A tyrosine on an exposed β-strand sits at the centre of this site on the iron-sulfur cluster insertion protein ErpA.

The target sequence was: MADHIASTAQDASPQTATAQASVELSDAAVRRIARILSSEPAGTSLRISVEGGGCSGFQYKYDLVTEQEEGDIVLARDGASVLVDPVSLQYMEGAVIDFVDDLMGQSFQIRNPLATAGCGCGTSFAI

The starting minibinder, 75 residues long, was: PPPPRVREGILNVRWKHAGRVRLFIVDYPDGRRTYSLMALNRDGEPVTLRVTVPASLSEARTIRRLLRILRDLVN

A model of the two together, with the target as the first chain:
Amino acid sequence: MADHIASTAQDASPQTATAQASVELSDAAVRRIARILSSEPAGTSLRISVEGGGCSGFQYKYDLVTEQEEGDIVLARDGASVLVDPVSLQYMEGAVIDFVDDLMGQSFQIRNPLATAGCGCGTSFAI
Amino acid sequence: PPPPRVREGILNVRWKHAGRVRLFIVDYPDGRRTYSLMALNRDGEPVTLRVTVPASLSEARTIRRLLRILRDLVN
Repeated sequence: MADHIASTAQDASPQTATAQASVELSDAAVRRIARILSSEPAGTSLRISVEGGGCSGFQYKYDLVTEQEEGDIVLARDGASVLVDPVSLQYMEGAVIDFVDDLMGQSFQIRNPLATAGCGCGTSFAI
Repeated sequence: PPPPRVREGILNVRWKHAGRVRLFIVDYPDGRRTYSLMALNRDGEPVTLRVTVPASLSEARTIRRLLRILRDLVN
């Protein structure tokens, strides 16, 4: 029961284990997505993917789907159901899907730590 | 098989940060139709919303439904 060796065992802790960095939904995004999906057919999810064709090479796309594709990452919380394409996840690891509601307006924003550049329009990113 | 048929257009809206929605409609040989609506959000970024439904569903009602959802995504 006694802990008499300070700090050396904790320094060996594997904090470097595979961070399966997943895409996260902010609480605000969860609430808004749940509201959107509440008026859709039962089983509808918002599917998010990264596709080519943006100014900087990539851009985000949204699909309303009633079927999950094999390998999709599922973010389901409090009535919000979001799917992320597994290929797209490689470009979104660690991203936070947020919903911003301030005096300037309301919008979904994706905070993507992998993005290194954007175009002047702000909807494309490079890695 | 024959190529998908594509139509496009612009819808005028009076949203807080957007005045136009670009619309693409794709008809597939199997009787499915994909609607893609794109508008700029508050930061000037294009946001695209897509759905695939049977082509037999009302086009006008489907577009109105998607416009409500897209407005929530961008506005």

Every structure and binding outcome here was predicted, and none was checked by experiment.

At the start, the binder's fourth strand paired with the strand bearing that tyrosine, target Y62. The binder's helix laid I69 and L73 against target I36 and F108, while its R65 and D72 formed salt bridges with target E40 and R32. Each design altered the best binder so far, called the parent sequence.

The first change, T48D on the pairing strand, left predicted binding about the same. Threonine had rested against target K61 and shared backbone hydrogen bonding with target Y62. Aspartate kept both, adding a salt bridge to K61 and backbone pairing with target Y60. Packing lost elsewhere may have offset these gains, and threonine stayed.

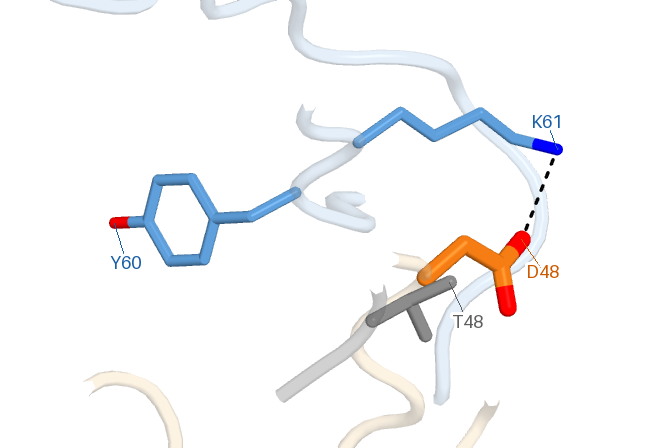
T48D beside target Y60 and K61, with the old side chain gray, the new one orange and target residues blue. In every panel, a dashed line is a polar contact in that particular model; the description keeps to bonds found in a majority of the models.

L23Y, on the second strand, was predicted to bind more tightly and entered the parent sequence. Neither side chain touched the target consistently, so contacts do not explain the gain. An effect on the binder's own fold is possible.

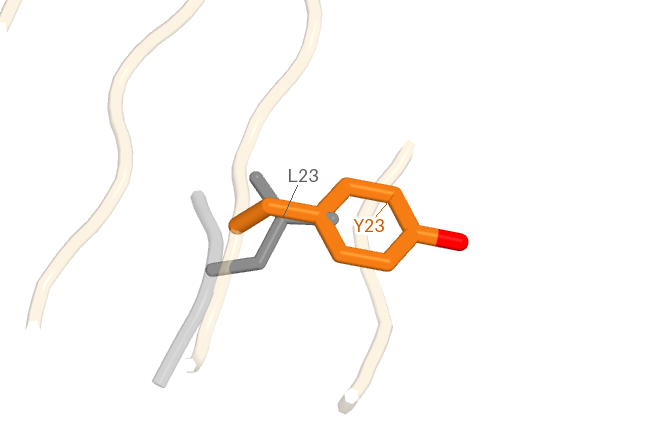
L23Y, with no target residue near enough to draw.

The loop changes W15F and D43N together outperformed the parent sequence in silico, and both were kept. Position 15 had no lasting target contact either way. Aspartate 43 had only grazed target G122, whereas asparagine lay against target C119 and hydrogen-bonded to its backbone. That may have helped, but neither change was tested alone.

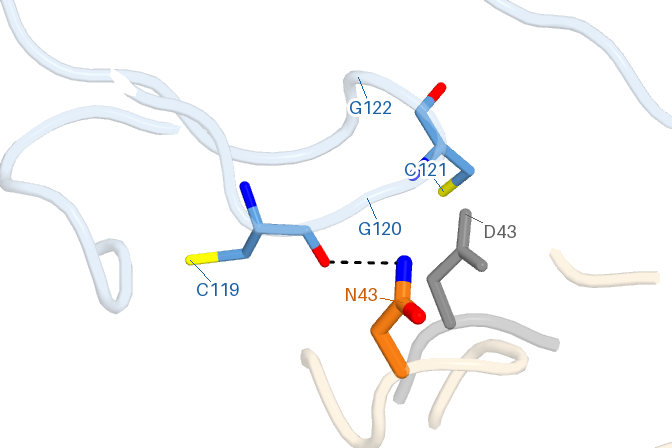
D43N beside target C119, G120, C121 and G122.

T48F was a far poorer predicted binder. Phenylalanine leaned on target K61, and the position's backbone pairing with target Y62 disappeared. Since aspartate had been tolerated here, the ring's bulk may have been the difficulty.

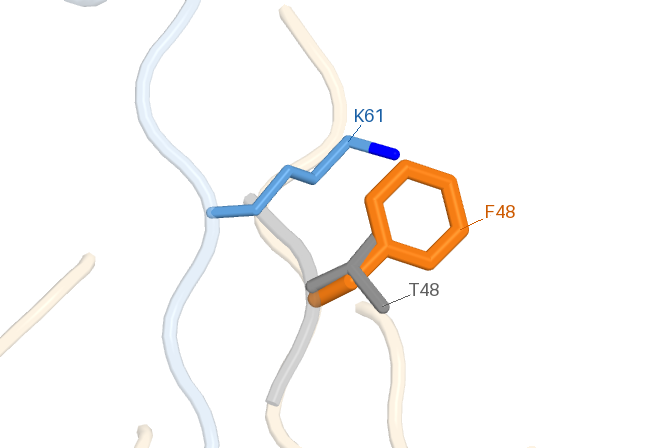
T48F beside target K61.

The loop change H17V scored below the parent sequence. Neither residue held a stable target contact in this comparison. Elsewhere, binder L49 gained packing with target L64, but binder E45 lost target C55 and C119, and binder D72 lost target F99, suggesting an indirect cost.

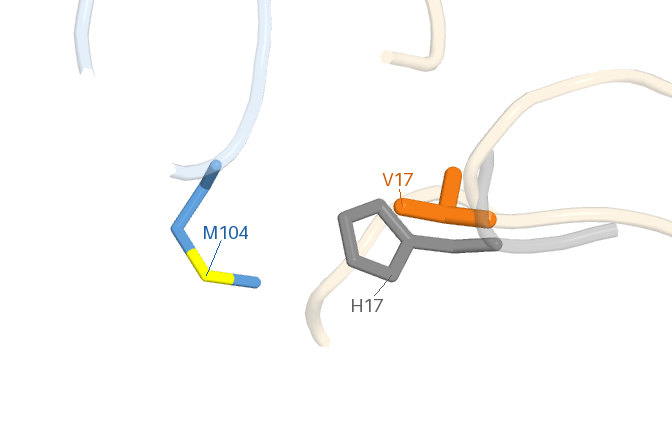
H17V near target M104.

With L70F in the helix, the design was expected to be a stronger binder and became the parent sequence. Neither residue engaged the target steadily, but the strand pairing lengthened: binder P46 and T48 gained backbone hydrogen bonds with target Y60, and P46 settled against target Q59. Contacts with target C55, C119 and T123 were lost. The larger side chain may have adjusted how the binder presented its strand.

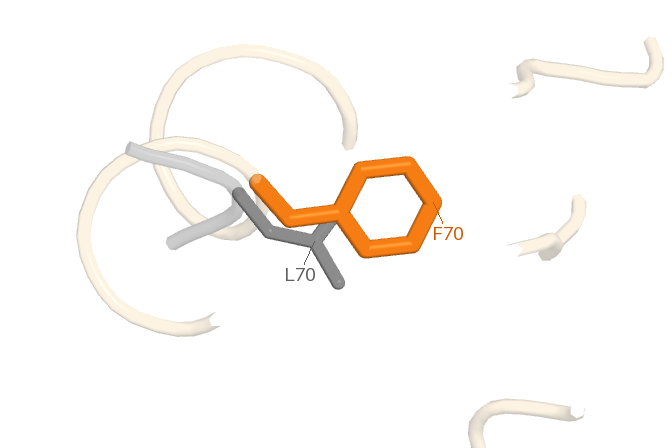
L70F, with no target residue within drawing range.

R42M and N43R, neighbours in a loop, together underperformed in silico. Methionine gave up the hydrogen bond from binder R42 to target S107. Arginine 43 merely brushed target Q109 and I110, replacing an asparagine that by now had no regular contact. The lost bond is a plausible cause, though the two effects cannot be separated.

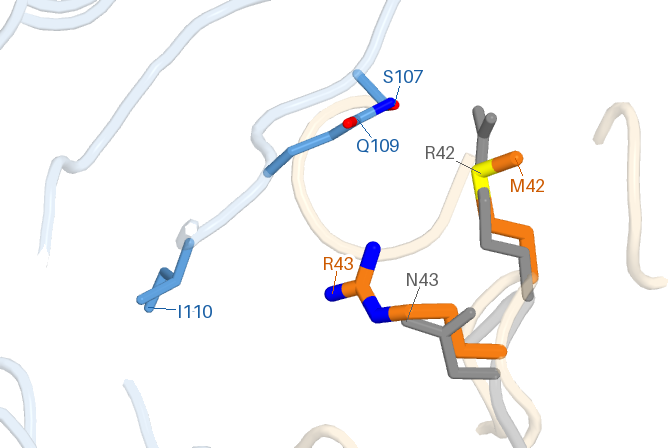
R42M and N43R with target S107, Q109 and I110.

L73F, in the helix, scored level with the parent sequence and was not kept. Leucine had nestled against target Y62 and F108, and phenylalanine did the same while also reaching target L46. This hydrophobic patch seemed to accept either side chain without rewarding the extra size.

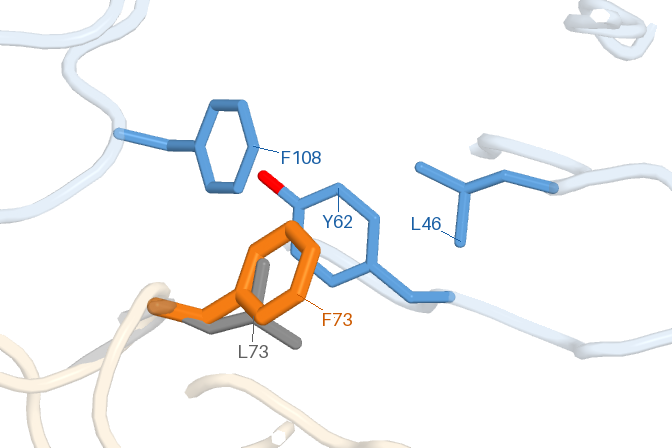
L73F among target L46, Y62 and F108.

On the pairing strand, R50N made little difference to predicted binding, so arginine stayed. Asparagine traded the salt bridge with target D63 for a hydrogen bond and preserved backbone pairing with target Y62 and L64. A positive charge appeared dispensable when another polar group took its place.

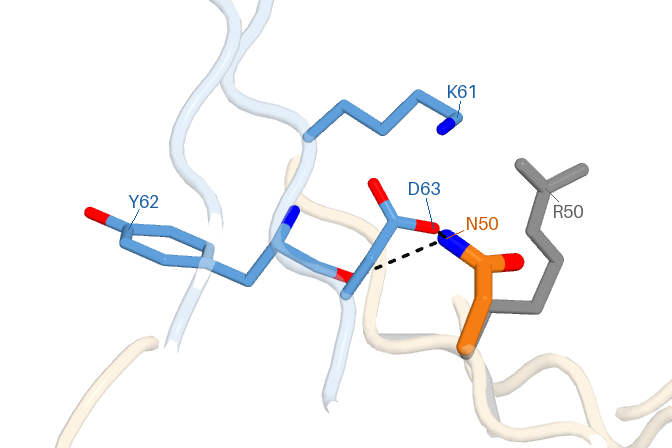
R50N beside target K61, Y62 and D63.

Combining N43R with N75Q, at the binder's C-terminus, gave a design predicted to bind much more weakly. Arginine only skimmed target C121, and glutamine, like the asparagine before it, hardly met target Q106 and S107. Binder R42 lost its hydrogen bond to target S107, but these small differences do not readily explain so large a drop.

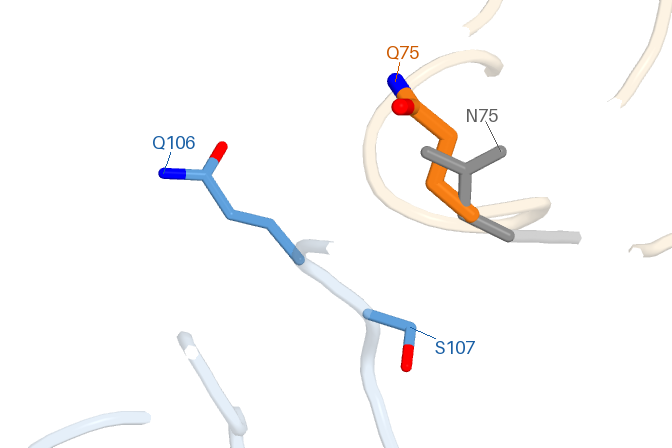
N75Q near target Q106 and S107.

The helix change D72L performed on a par with the parent sequence in silico and was set aside. Leucine replaced the salt bridge to target R32 with packing against R32 and target Q106. It retained contact with target F99 and F108, including the backbone bond to F108. Nonpolar contact may have compensated for the lost charge pair.

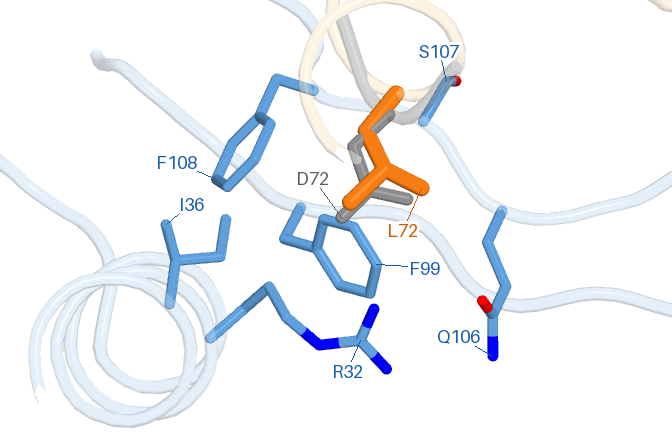
D72L with target R32, I36, F99, Q106, S107 and F108.

E45F, on the pairing strand, was expected to be a weaker binder. Glutamate had lain along target F58 and Y60 and hydrogen-bonded to the F58 backbone. Phenylalanine, whose side chain cannot make that bond, met target C121 instead, and binder P46 lost its pairing with target Y60. Glutamate probably helped secure this end of the strand.

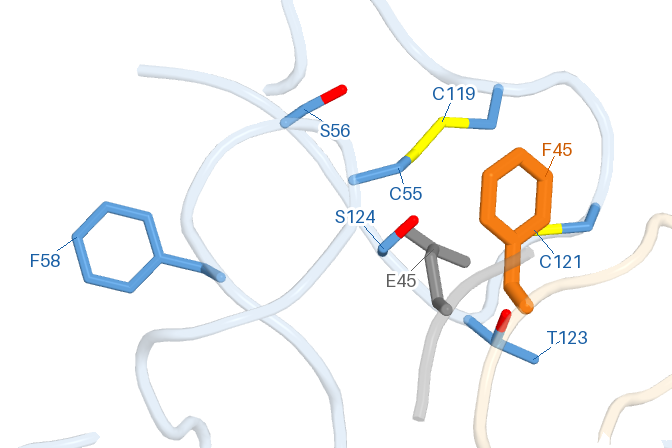
E45F with target residues including C55, F58, C119 and C121.

R71M, in the helix, scored below the parent sequence. Both side chains made only glancing contact with target Q106, which leaves the result unexplained locally. The hydrogen bond between binder R42 and target S107 again disappeared.

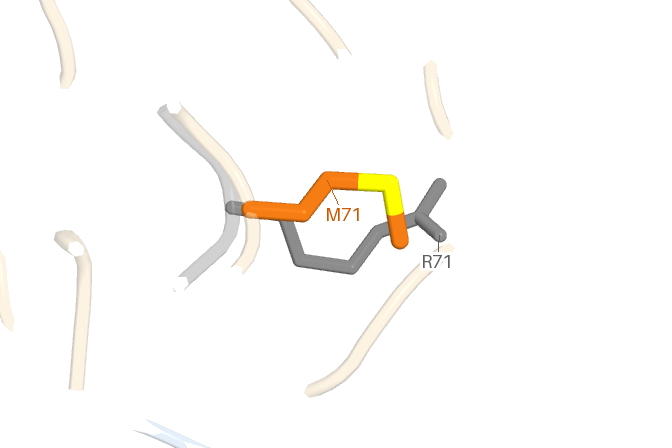
R71M, with no target residue close enough to show.

Changing the pairing strand with both P46Y and R50L produced a poorer predicted binder, which docked differently. Tyrosine left proline's partners, target Q59 and Y60, for target E40, T44, L64 and T66. Leucine touched target K61 but lost arginine's salt bridge to target D63 and its backbone pairing with target Y62 and L64. Disrupted pairing was the likely cost, and either change could have caused it.

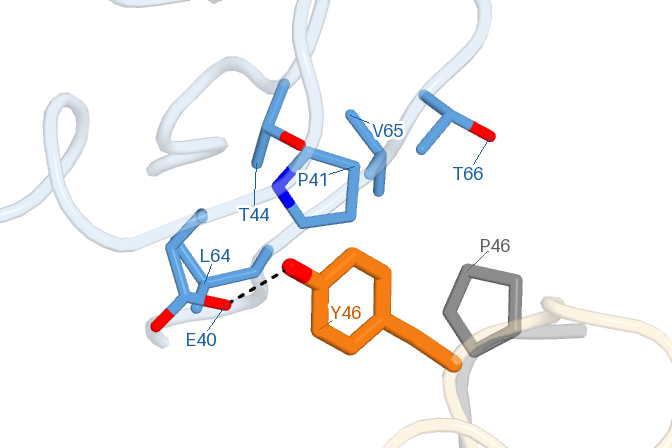
P46Y near target E40, T44, L64 and T66, with the old binder laid onto the new pose.

N43L with N75Q underperformed by a wide margin in silico. Leucine scarcely reached target C121, glutamine scarcely reached target S107, and binder R42 lost its bond to S107. Both designs containing N75Q fell steeply, which casts suspicion on it, but both also altered position 43.

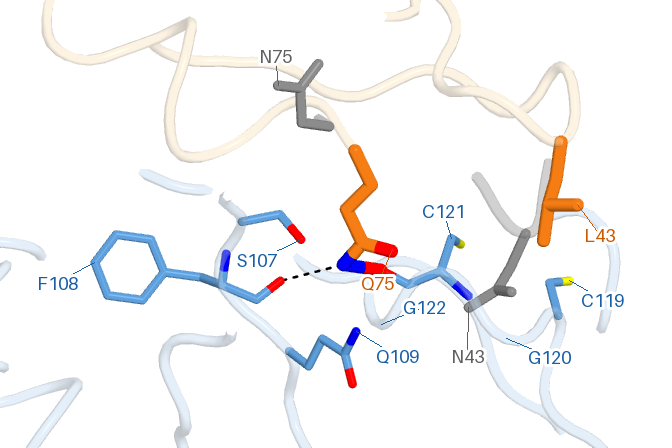
N75Q and N43L with target S107 to Q109 and C119 to G122.

T48F together with N75Y scored far below the parent sequence. This time phenylalanine touched target K61 while keeping its backbone bonds to target Y60 and Y62. Tyrosine turned a marginal contact into packing against target S107, F108 and Q109, while binder R42 lost S107. T48F had already fared badly alone, so the part played by N75Y is unknown.

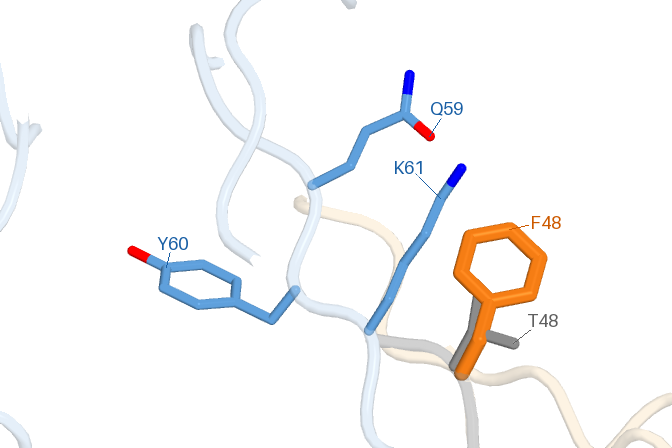
T48F beside target Q59, Y60 and K61.

L73K was predicted to bind far more weakly. Leucine had sat against target Y62 and F108, whereas lysine found no stable partner and the binder adopted a different pose. Because phenylalanine had been tolerated, the likely problem was placing a charge on a hydrophobic patch.

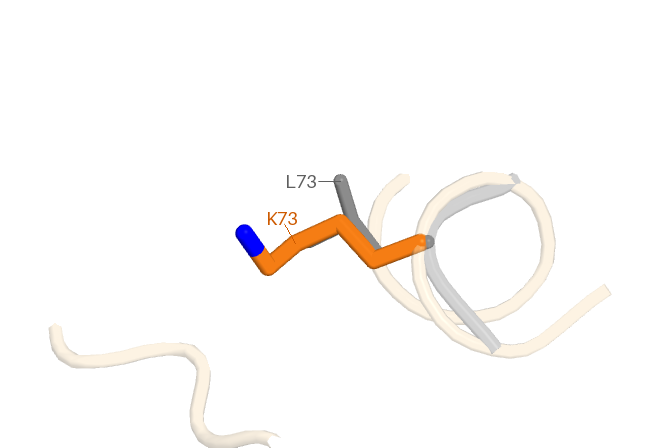
L73K, with the old binder laid onto the new pose and no target residue near enough to draw.

The best design carried W15F, L23Y, D43N and L70F, and was predicted to bind far more tightly than the start, with a confidently modelled interface.

Its sequence was: PPPPRVREGILNVRFKHAGRVRYFIVDYPDGRRTYSLMALNRNGEPVTLRVTVPASLSEARTIRRLLRIFRDLVN

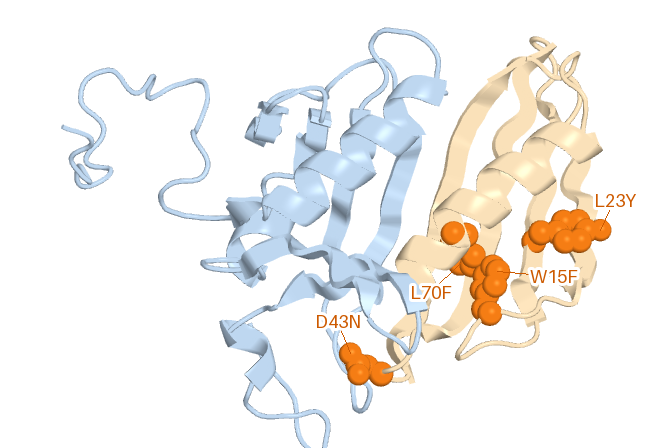
The final complex, with the target pale blue, the binder pale orange and side chains that differ from the start as orange spheres.

The predictions favored a binder whose strand paired with target Y60, Y62 and L64 through the backbones of positions 46, 48 and 50. Along it, they favored glutamate at 45, a small polar side chain at 48 and a polar partner for target D63 at 50, with hydrophobic V47, L49 and V51 covering target Y62 and L64. On the helix, position 73 needed a hydrophobic side chain for target Y62 and F108, and 72 accepted aspartate or leucine. Binder I69 and R65, never varied, met target I36 and E40.

Tyrosine at 23 and phenylalanine at 70 were favored despite lacking steady target contact, as was the combination of F15 and N43. The predictions argued against phenylalanine at 45 or 48, lysine at 73, valine at 17, methionine at 71, and the combination of P46Y and R50L. They also suggested caution around positions 42, 43 and 75, since every design that lost the bond from binder R42 to target S107 was a poorer predicted binder.